# Designing a minibinder against a Mesorhizobium DUF4406 protein

A binder at this site has to cover a largely helical surface where methionine, cysteine and aliphatic side chains lie alongside arginines and a glutamate. The chemical problem is to bury the nonpolar atoms without stranding the charges. The target is a DUF4406 domain-containing protein from an unclassified Mesorhizobium, possibly one domain of the full protein.

Target sequence: MDAKVIYLAGPMRGYPEFNYPAFINAAHKLRLAGFMVLNPAEVNHHSSGIRACMTVDMAMICQQAEGIVLLPGWEGSSGARAEVALAECIGIPVKLISEVL

Starting minibinder, 94 residues: DEVNINEDLTKIFSEIYERHKKTGGDEETLLRAFKEIITAYPIEELREGVSKIRLDFNLGGFSFSFEYDSSDSDFREEQIEELREQIEEALESQ

This is the structural model for those sequences.
Amino acid sequence: MDAKVIYLAGPMRGYPEFNYPAFINAAHKLRLAGFMVLNPAEVNHHSSGIRACMTVDMAMICQQAEGIVLLPGWEGSSGARAEVALAECIGIPVKLISEVL
Amino acid sequence: DEVNINEDLTKIFSEIYERHKKTGGDEETLLRAFKEIITAYPIEELREGVSKIRLDFNLGGFSFSFEYDSSDSDFREEQIEELREQIEEALESQ
Repeated sequence: MDAKVIYLAGPMRGYPEFNYPAFINAAHKLRLAGFMVLNPAEVNHHSSGIRACMTVDMAMICQQAEGIVLLPGWEGSSGARAEVALAECIGIPVKLISEVL
Repeated sequence: DEVNINEDLTKIFSEIYERHKKTGGDEETLLRAFKEIITAYPIEELREGVSKIRLDFNLGGFSFSFEYDSSDSDFREEQIEELREQIEEALESQ
């Protein structure tokens, strides 16, 4: 993956702890591999509303991301699917985390 | 802090549209992105009265425009479903 700054996408709602442990662990591994990681679990407060989180996340993708890396289970997440469609629309690559690590 | 939903949605869609134009990509990917974002948006968390989203774009001579008006106290998730269907129909007209 040629992108240096990547946004981490995956399911949050419906998972224990909003799936934050999976996001934190994935971000750590990606940073060790040399990526700069935009991690919504590190940026968004769990007490924030879903609308506010989506606004921040979409802005991060549009303004900073050079690619998206997907965690397992993203297909069942409407938020992650929206982020993939956004990435395709603005022409940045999308990869599964298994394809990058 | 309170977020103005009308400005947030308009800002997001405007930025996506401008970024998409720079790619030279087709309208299908743009419409799909809008559809997925509208589908994922938590409509039940709206706080403001009137919220209008007006998107104007051309798909082979087809102009797409839709409005979302939260001032209607009877607004339902069904209206979001209808907006998704309108986007799908616009894609089919390509």

The binder met the target with its first two helices and nearby loops. All structures and outcomes here were computed rather than measured, and real binding may differ. Swaps always refer to binder residues.

## 1. R19Q + E36A + A40E

In helix 1, R19 hydrogen-bonded to the target's C62 backbone and touched I90. In helix 2, E36 lay against target A82 and A85, and A40 against S78.

Predicted binding was weaker than for the starting design. Q19 kept both contacts, while A36 lost target A85. E40 gained a salt bridge to target R13, hydrogen bonds to S78 and G79, and contact with M54. These gains may not have repaid the cost of partly burying a carboxylate and shortening residue 36.

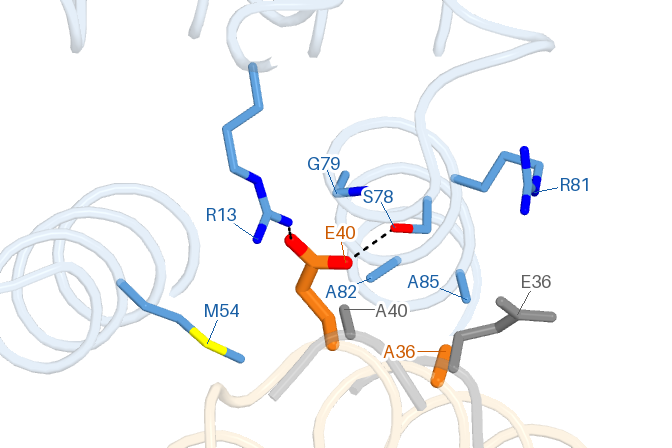
A40E and E36A near target R13, S78, A82 and A85, with old side chains gray, new ones orange and target residues blue. Dashes in these pictures mark polar contacts in a single prediction; the text follows the consensus of the predictions, so the two can differ.

## 2. E15L + T23S + G25K

Helix 1 residue E15 touched the target's C62 and Q63, and T23 touched its I90. G25, in the following loop, had no lasting partner.

The modelled interface improved, and this mutant became the best design so far. L15 added target A59, S23 hydrogen-bonded to the C89 backbone, and K25 reached C89 and G91. Binder R19 also settled against target C62. Leucine plausibly suits this mostly nonpolar patch better than glutamate, though any of the swaps could have contributed.

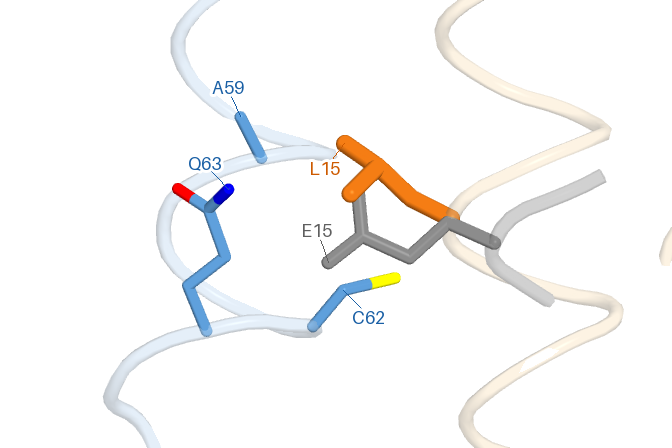
E15L beside target A59, C62 and Q63.

## 3. I5D + I16Y + R19V + E45Y

Loop residue I5 had started out against target R51, and E45 hydrogen-bonded to the target's I50 backbone. In helix 1, I16 touched target L86, while R19 engaged C62 and I90.

The combination was computed to be strongly unfavorable, and the binder could not be placed reliably. Valine cannot make arginine's side-chain hydrogen bond, and tyrosine may have crowded target L86, but neither explanation could be checked.

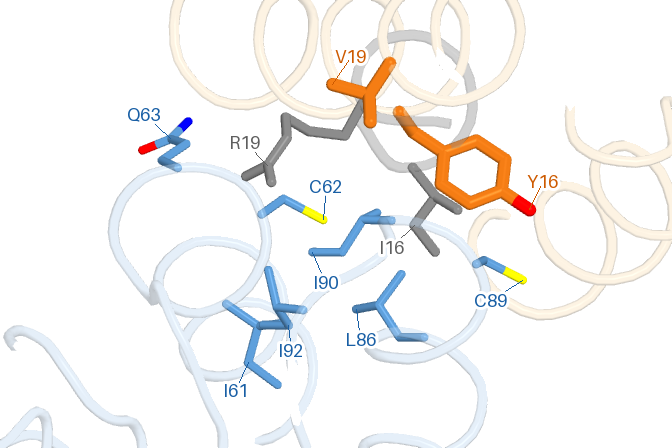
R19V and I16Y near target C62, L86 and I90.

## 4. D8E + R19K + I43L + Q86K

D8, early in helix 1, formed a salt bridge with target R51, and R19 engaged target C62 and I90. Loop residue I43 and helix 3 residue Q86 had no regular contact with the target.

Predicted binding was much stronger, so all four swaps were carried forward into the best design so far. E8 rested on target T55 and gave up the salt bridge, K19 kept arginine's contacts, and L43 and K86 stayed off the interface. Binder I12 gained target A59 as L15 lost it, and E45 lay against target I50. Helix 1 may have seated better, but such modest changes do not explain so large a gain.

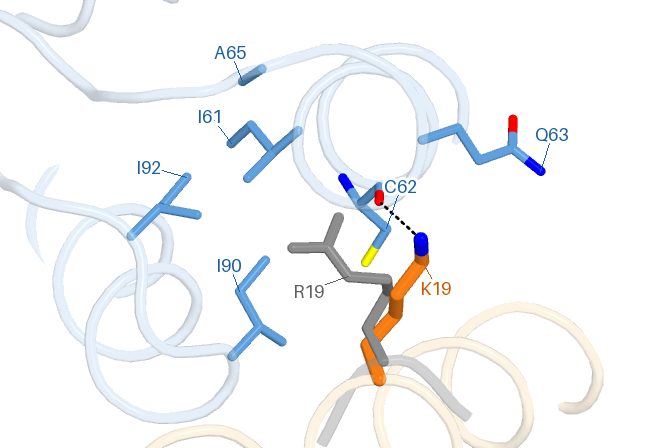
R19K beside target C62, Q63 and I90.

## 5. N4K + R32K + E45L

N4, near the binder's N-terminus, had no stable partner. R32 in helix 2 only grazed target A85 and E88, and loop residue E45 lay on target I50.

The modelled interface deteriorated. K4 remained free, K32 formed a salt bridge with target E88, and L45 moved to target R51. Binder P42 lost target I50 and R51, and binder I37 lost M54. The loss of packing around the loop probably outweighed the new ion pair.

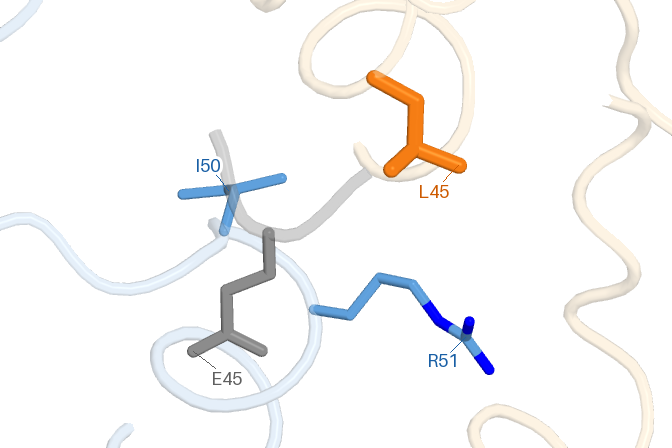
E45L near target I50 and R51, with the old binder laid onto the new pose.

## 6. I16V + H20R + R32V + A33D

In helix 1, I16 touched target L86 and H20 touched C89. In helix 2, R32 brushed target A85 and E88, while A33 sat against A85 and C89.

Predicted binding was far weaker, with no dependable placement of the binder. Aspartate at 33 is a reasonable suspect, since it would press a charge against nonpolar side chains, but the other swaps cannot be cleared.

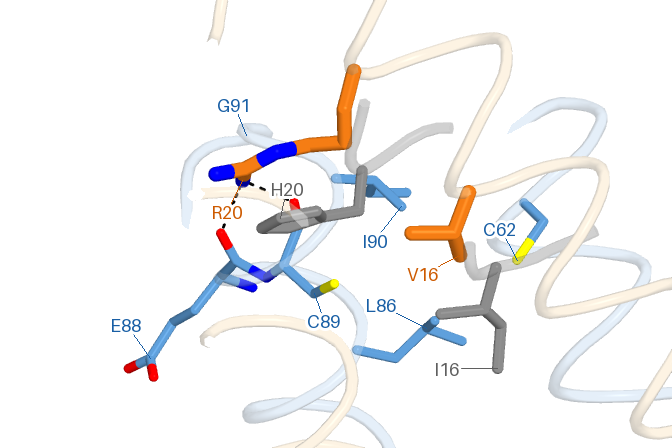
I16V and H20R near target L86, C89 and I90.

## 7. E8D + K19R + P42D + E44D

Two swaps restored starting residues in helix 1, where E8 touched target T55 and K19 engaged C62 and I90. In the loop after helix 2, P42 lay against target I50 and R51, and E44 formed a salt bridge with R13.

This set was computed to be highly unfavorable. D8 hardly reached target T55, while R19 matched lysine's contacts. D42 traded proline's packing for a backbone hydrogen bond to target R51, and D44 lost the salt bridge. Aspartate, one methylene shorter than glutamate, may have lacked the reach at 44.

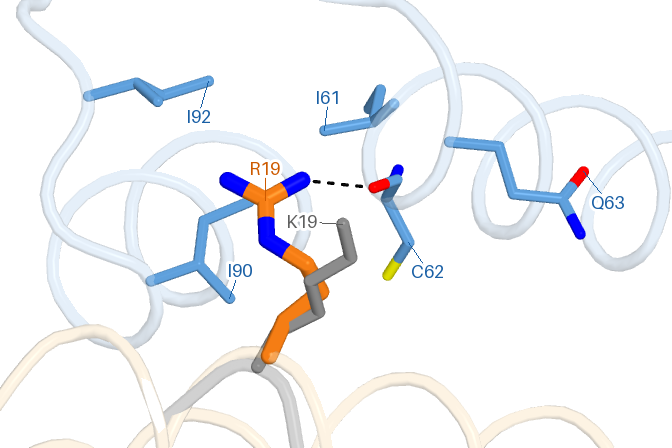
K19R beside target C62 and I90.

## 8. L9F + F66L + L91V

L9 in helix 1, F66 in strand 2 and L91 in helix 3 all lacked persistent contact with the target.

The modelled interface deteriorated sharply, although the new residues also stayed clear of the target. Binder I12 lost target A59 to L15, and E8 paired with target R51. These shifts do not account for the result. Resizing three hydrophobic residues may have disturbed the core that positions the binder's helices.

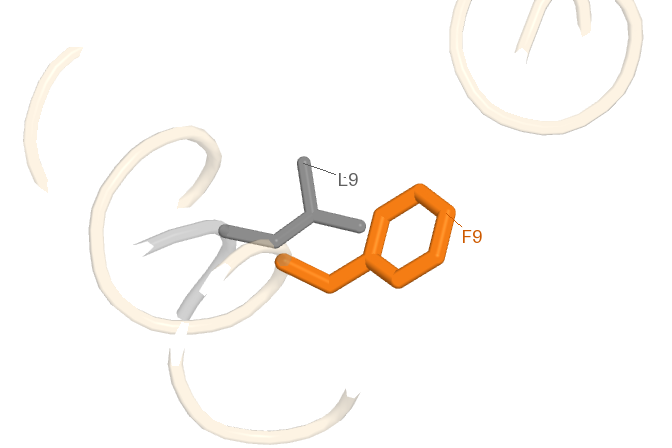
L9F, with no target residue close enough to be drawn.

## 9. R32L + A33L + I37F + Y41L

Along helix 2, R32 skimmed target A85 and E88, A33 touched A85 and C89, and I37 touched M54 and M58. Just beyond, Y41 lay against target R51 and hydrogen-bonded to it.

Predicted binding became much weaker, and the binder shifted on the target. L32 only brushed target A85, L33 added L86, F37 kept both methionines, and L41 lost R51. Binder K25 also left target C89. Extra bulk at 33 and 37 may have displaced the helix, while leucine could not replace tyrosine's hydrogen bond.

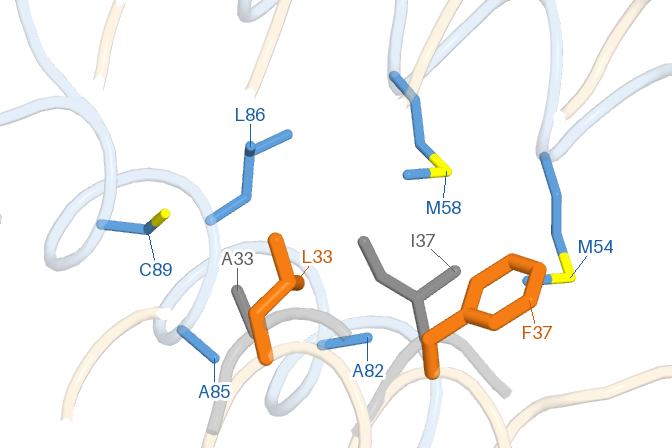
A33L and I37F near target M54, M58, A85, L86 and C89.

## 10. A33L + E45L + L46G

A33 faced target A85 and C89. In the loop, E45 touched target I50 and L46 had marginal contact with R51.

A large deterioration of the modelled interface followed. L33 again added target L86, L45 moved to R51, and G46 had no partner. As in mutant 5, binder P42 and I37 lost contacts at this end of the site. Glycine may have loosened the loop further, and leucine may have been too large at 33.

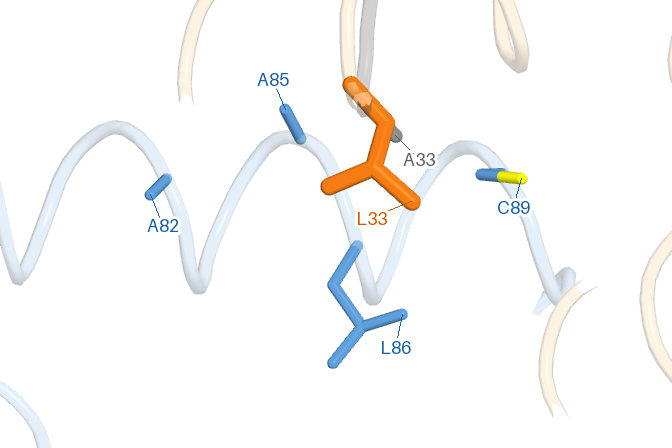
A33L beside target A85, L86 and C89.

## 11. E36D + P42A + E44I

E36 in helix 2 covered target A82 and A85. In the loop, P42 touched target I50 and R51, and E44 paired with R13.

The swaps were computed to be unfavorable. D36 kept both alanines, but A42 lost its partners, and I44 exchanged the salt bridge for contact with target I50 and M54. Binder I37, A40 and E45 each lost a contact, suggesting that the loop had helped seat the end of helix 2.

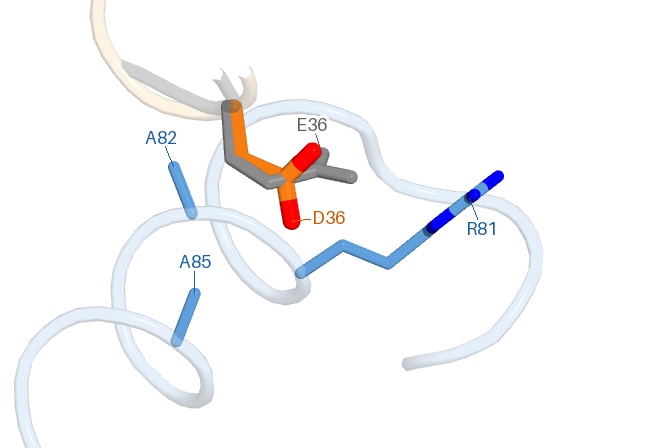
E36D near target R81, A82 and A85.

## 12. K25R + I37T + P42K

Loop residue K25 touched target C89 and G91, I37 in helix 2 touched M54 and M58, and loop residue P42 touched I50 and R51.

Predicted binding was far weaker, and no trustworthy arrangement of the complex emerged. Threonine would offer the methionines less nonpolar surface, and lysine at 42 would remove proline's rigidity while bringing a positive charge near target R51. Either could have contributed.

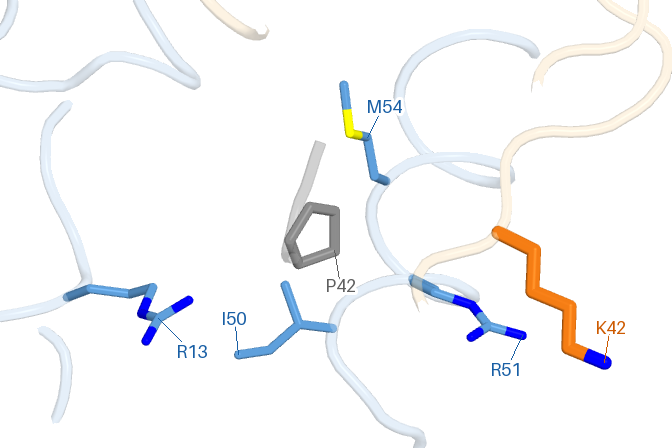
P42K near target R13, I50, R51 and M54, with the mutant laid onto the earlier design's pose.

## 13. I12L + K19E + E45L

In helix 1, I12 spanned target T55, M58 and A59, and K19 hydrogen-bonded to the C62 backbone. Loop residue E45 rested on target I50.

The modelled interface deteriorated. L12 lost target A59. E19 still touched target C62 and I90 but lost the hydrogen bond, as expected for a carboxylate that cannot donate one. L45 moved to target R51, and binder P42 again lost both partners. Any of these losses could have mattered.

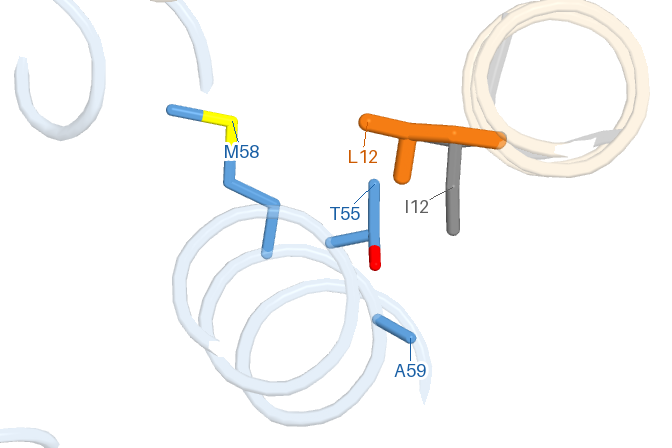
I12L beside target T55, M58 and A59.

## 14. S23A + R32K + I37Q + E44V

S23, ending helix 1, hydrogen-bonded to the target's C89 backbone and touched I90. Binder R32 grazed target A85 and E88, I37 touched M54 and M58, and E44 paired with R13.

These changes were computed to be very unfavorable, leaving the binder's position uncertain. They removed a hydroxyl and a carboxylate that each had a partner, and put a polar amide where isoleucine had met the methionines. The damage was plausibly shared.

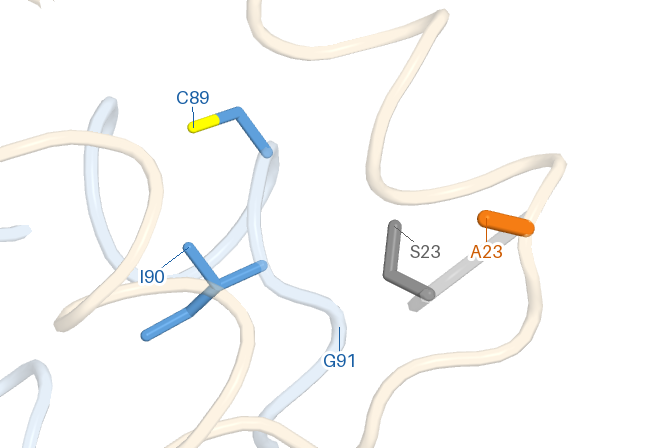
S23A near target C89, I90 and G91, with the mutant laid onto the earlier design's pose.

## 15. K19R + A33V + A40F + E45L

Binder K19 engaged target C62 and I90. In helix 2, A33 touched target A85 and C89, and A40 touched S78. Loop residue E45 lay on target I50.

Predicted binding was weaker. R19 kept lysine's contacts, V33 added target L86, F40 added I50, M54 and G79, and L45 added R51. However, binder E36 lost target A85, P42 lost I50, and I12 lost A59. The larger side chains may have gained their contacts by displacing neighbors.

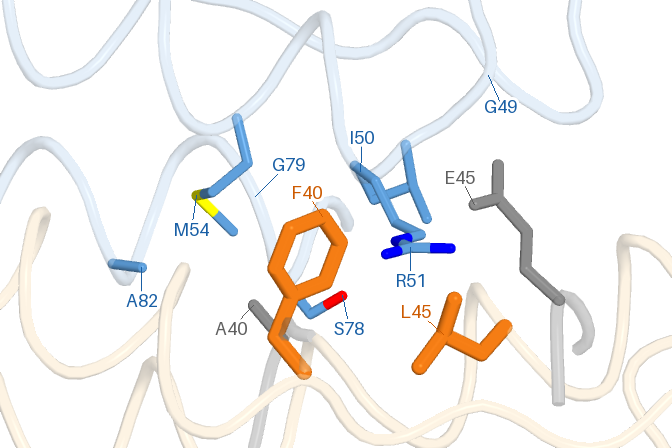
A40F and E45L near target I50, R51, M54, S78 and G79.

## 16. K35I + P42L + R54I + E82K

Of these binder residues, only P42 consistently touched the target, at I50 and R51. K35 sat in helix 2, R54 in strand 1 and E82 in helix 3.

The modelled interface deteriorated. None of the new residues held a target contact, while binder I37 lost target M54 and E45 lost I50. Proline's ring probably shaped the loop in a way leucine could not, although the other swaps may have affected the fold.

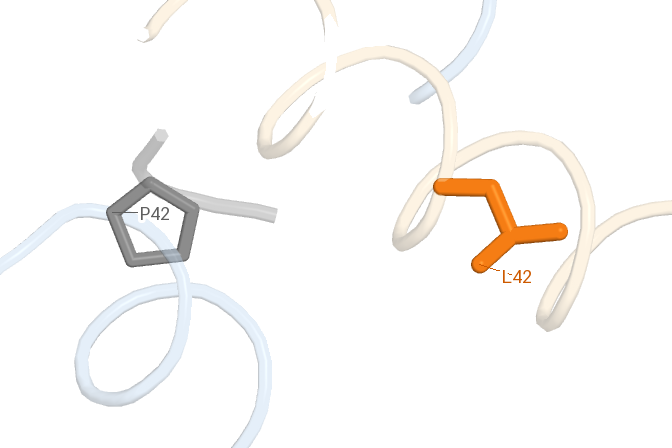
P42L, with the old binder laid onto the new pose and no target residue close enough to be drawn.

## 17. E36F + E45Q + L46D

E36 in helix 2 lay across target A82 and A85. Loop residue E45 touched target I50, and L46 just reached R51.

Predicted binding was much weaker, and the binder found no reliable position. Phenylalanine may have been too bulky against the target's helix, or aspartate may have unsettled the loop. Without a dependable structure, the cause remained open.

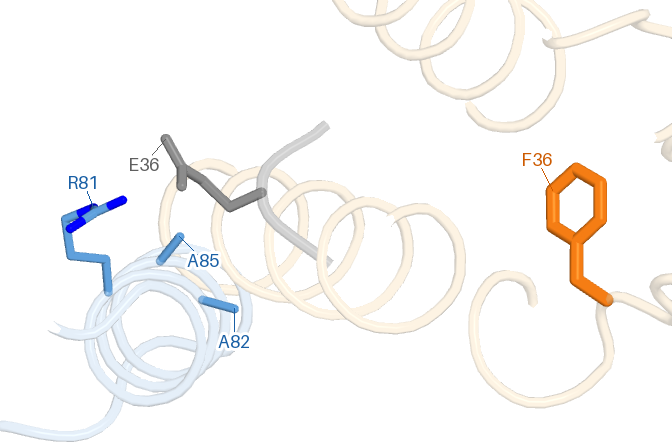
E36F near target R81, A82 and A85, with the mutant laid onto the earlier design's pose.

## The resulting design

Mutant 4 was the best overall, carrying D8E + E15L + R19K + T23S + G25K + I43L + Q86K. Its interface was modelled with confidence, and its predicted binding was much stronger than that of the starting design.

Final sequence: DEVNINEELTKIFSLIYEKHKKSGKDEETLLRAFKEIITAYPLEELREGVSKIRLDFNLGGFSFSFEYDSSDSDFREEQIEELREKIEEALESQ

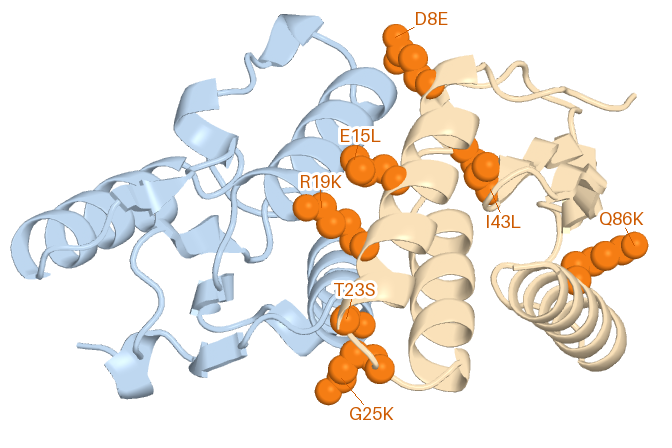
The final complex, with the target pale blue, the binder pale orange and side chains that differ from the start shown as orange spheres.

## What this target wants from a binder

Every mutant combined several swaps, so preferences at single positions are inferences. On binder helix 1, the predictions favor aliphatic side chains at 12, 15 and 16, covering the target surface formed by T55, M58, A59, C62 and L86. They also favor hydrogen-bond donors such as K19 and S23 for the target's C62 and C89 backbones, with E8 on target T55 and K25 over C89 and G91.

On helix 2, the predictions favor small residues at 33 and 40, glutamate at 36 across target A82 and A85, and isoleucine at 37 against target M54 and M58. In the next loop, they favor Y41 for target R51, P42 for I50 and R51, E44 for R13, and E45 for I50.

The predictions argue against bulk at 33 or 40, polar residues at 37, leucine at 45, replacing P42 and resizing hydrophobic residues behind the interface. New salt bridges to target R13, R51 and E88 all appeared in mutants with weaker predicted binding, so an added ion pair should be weighed against any packing lost around it.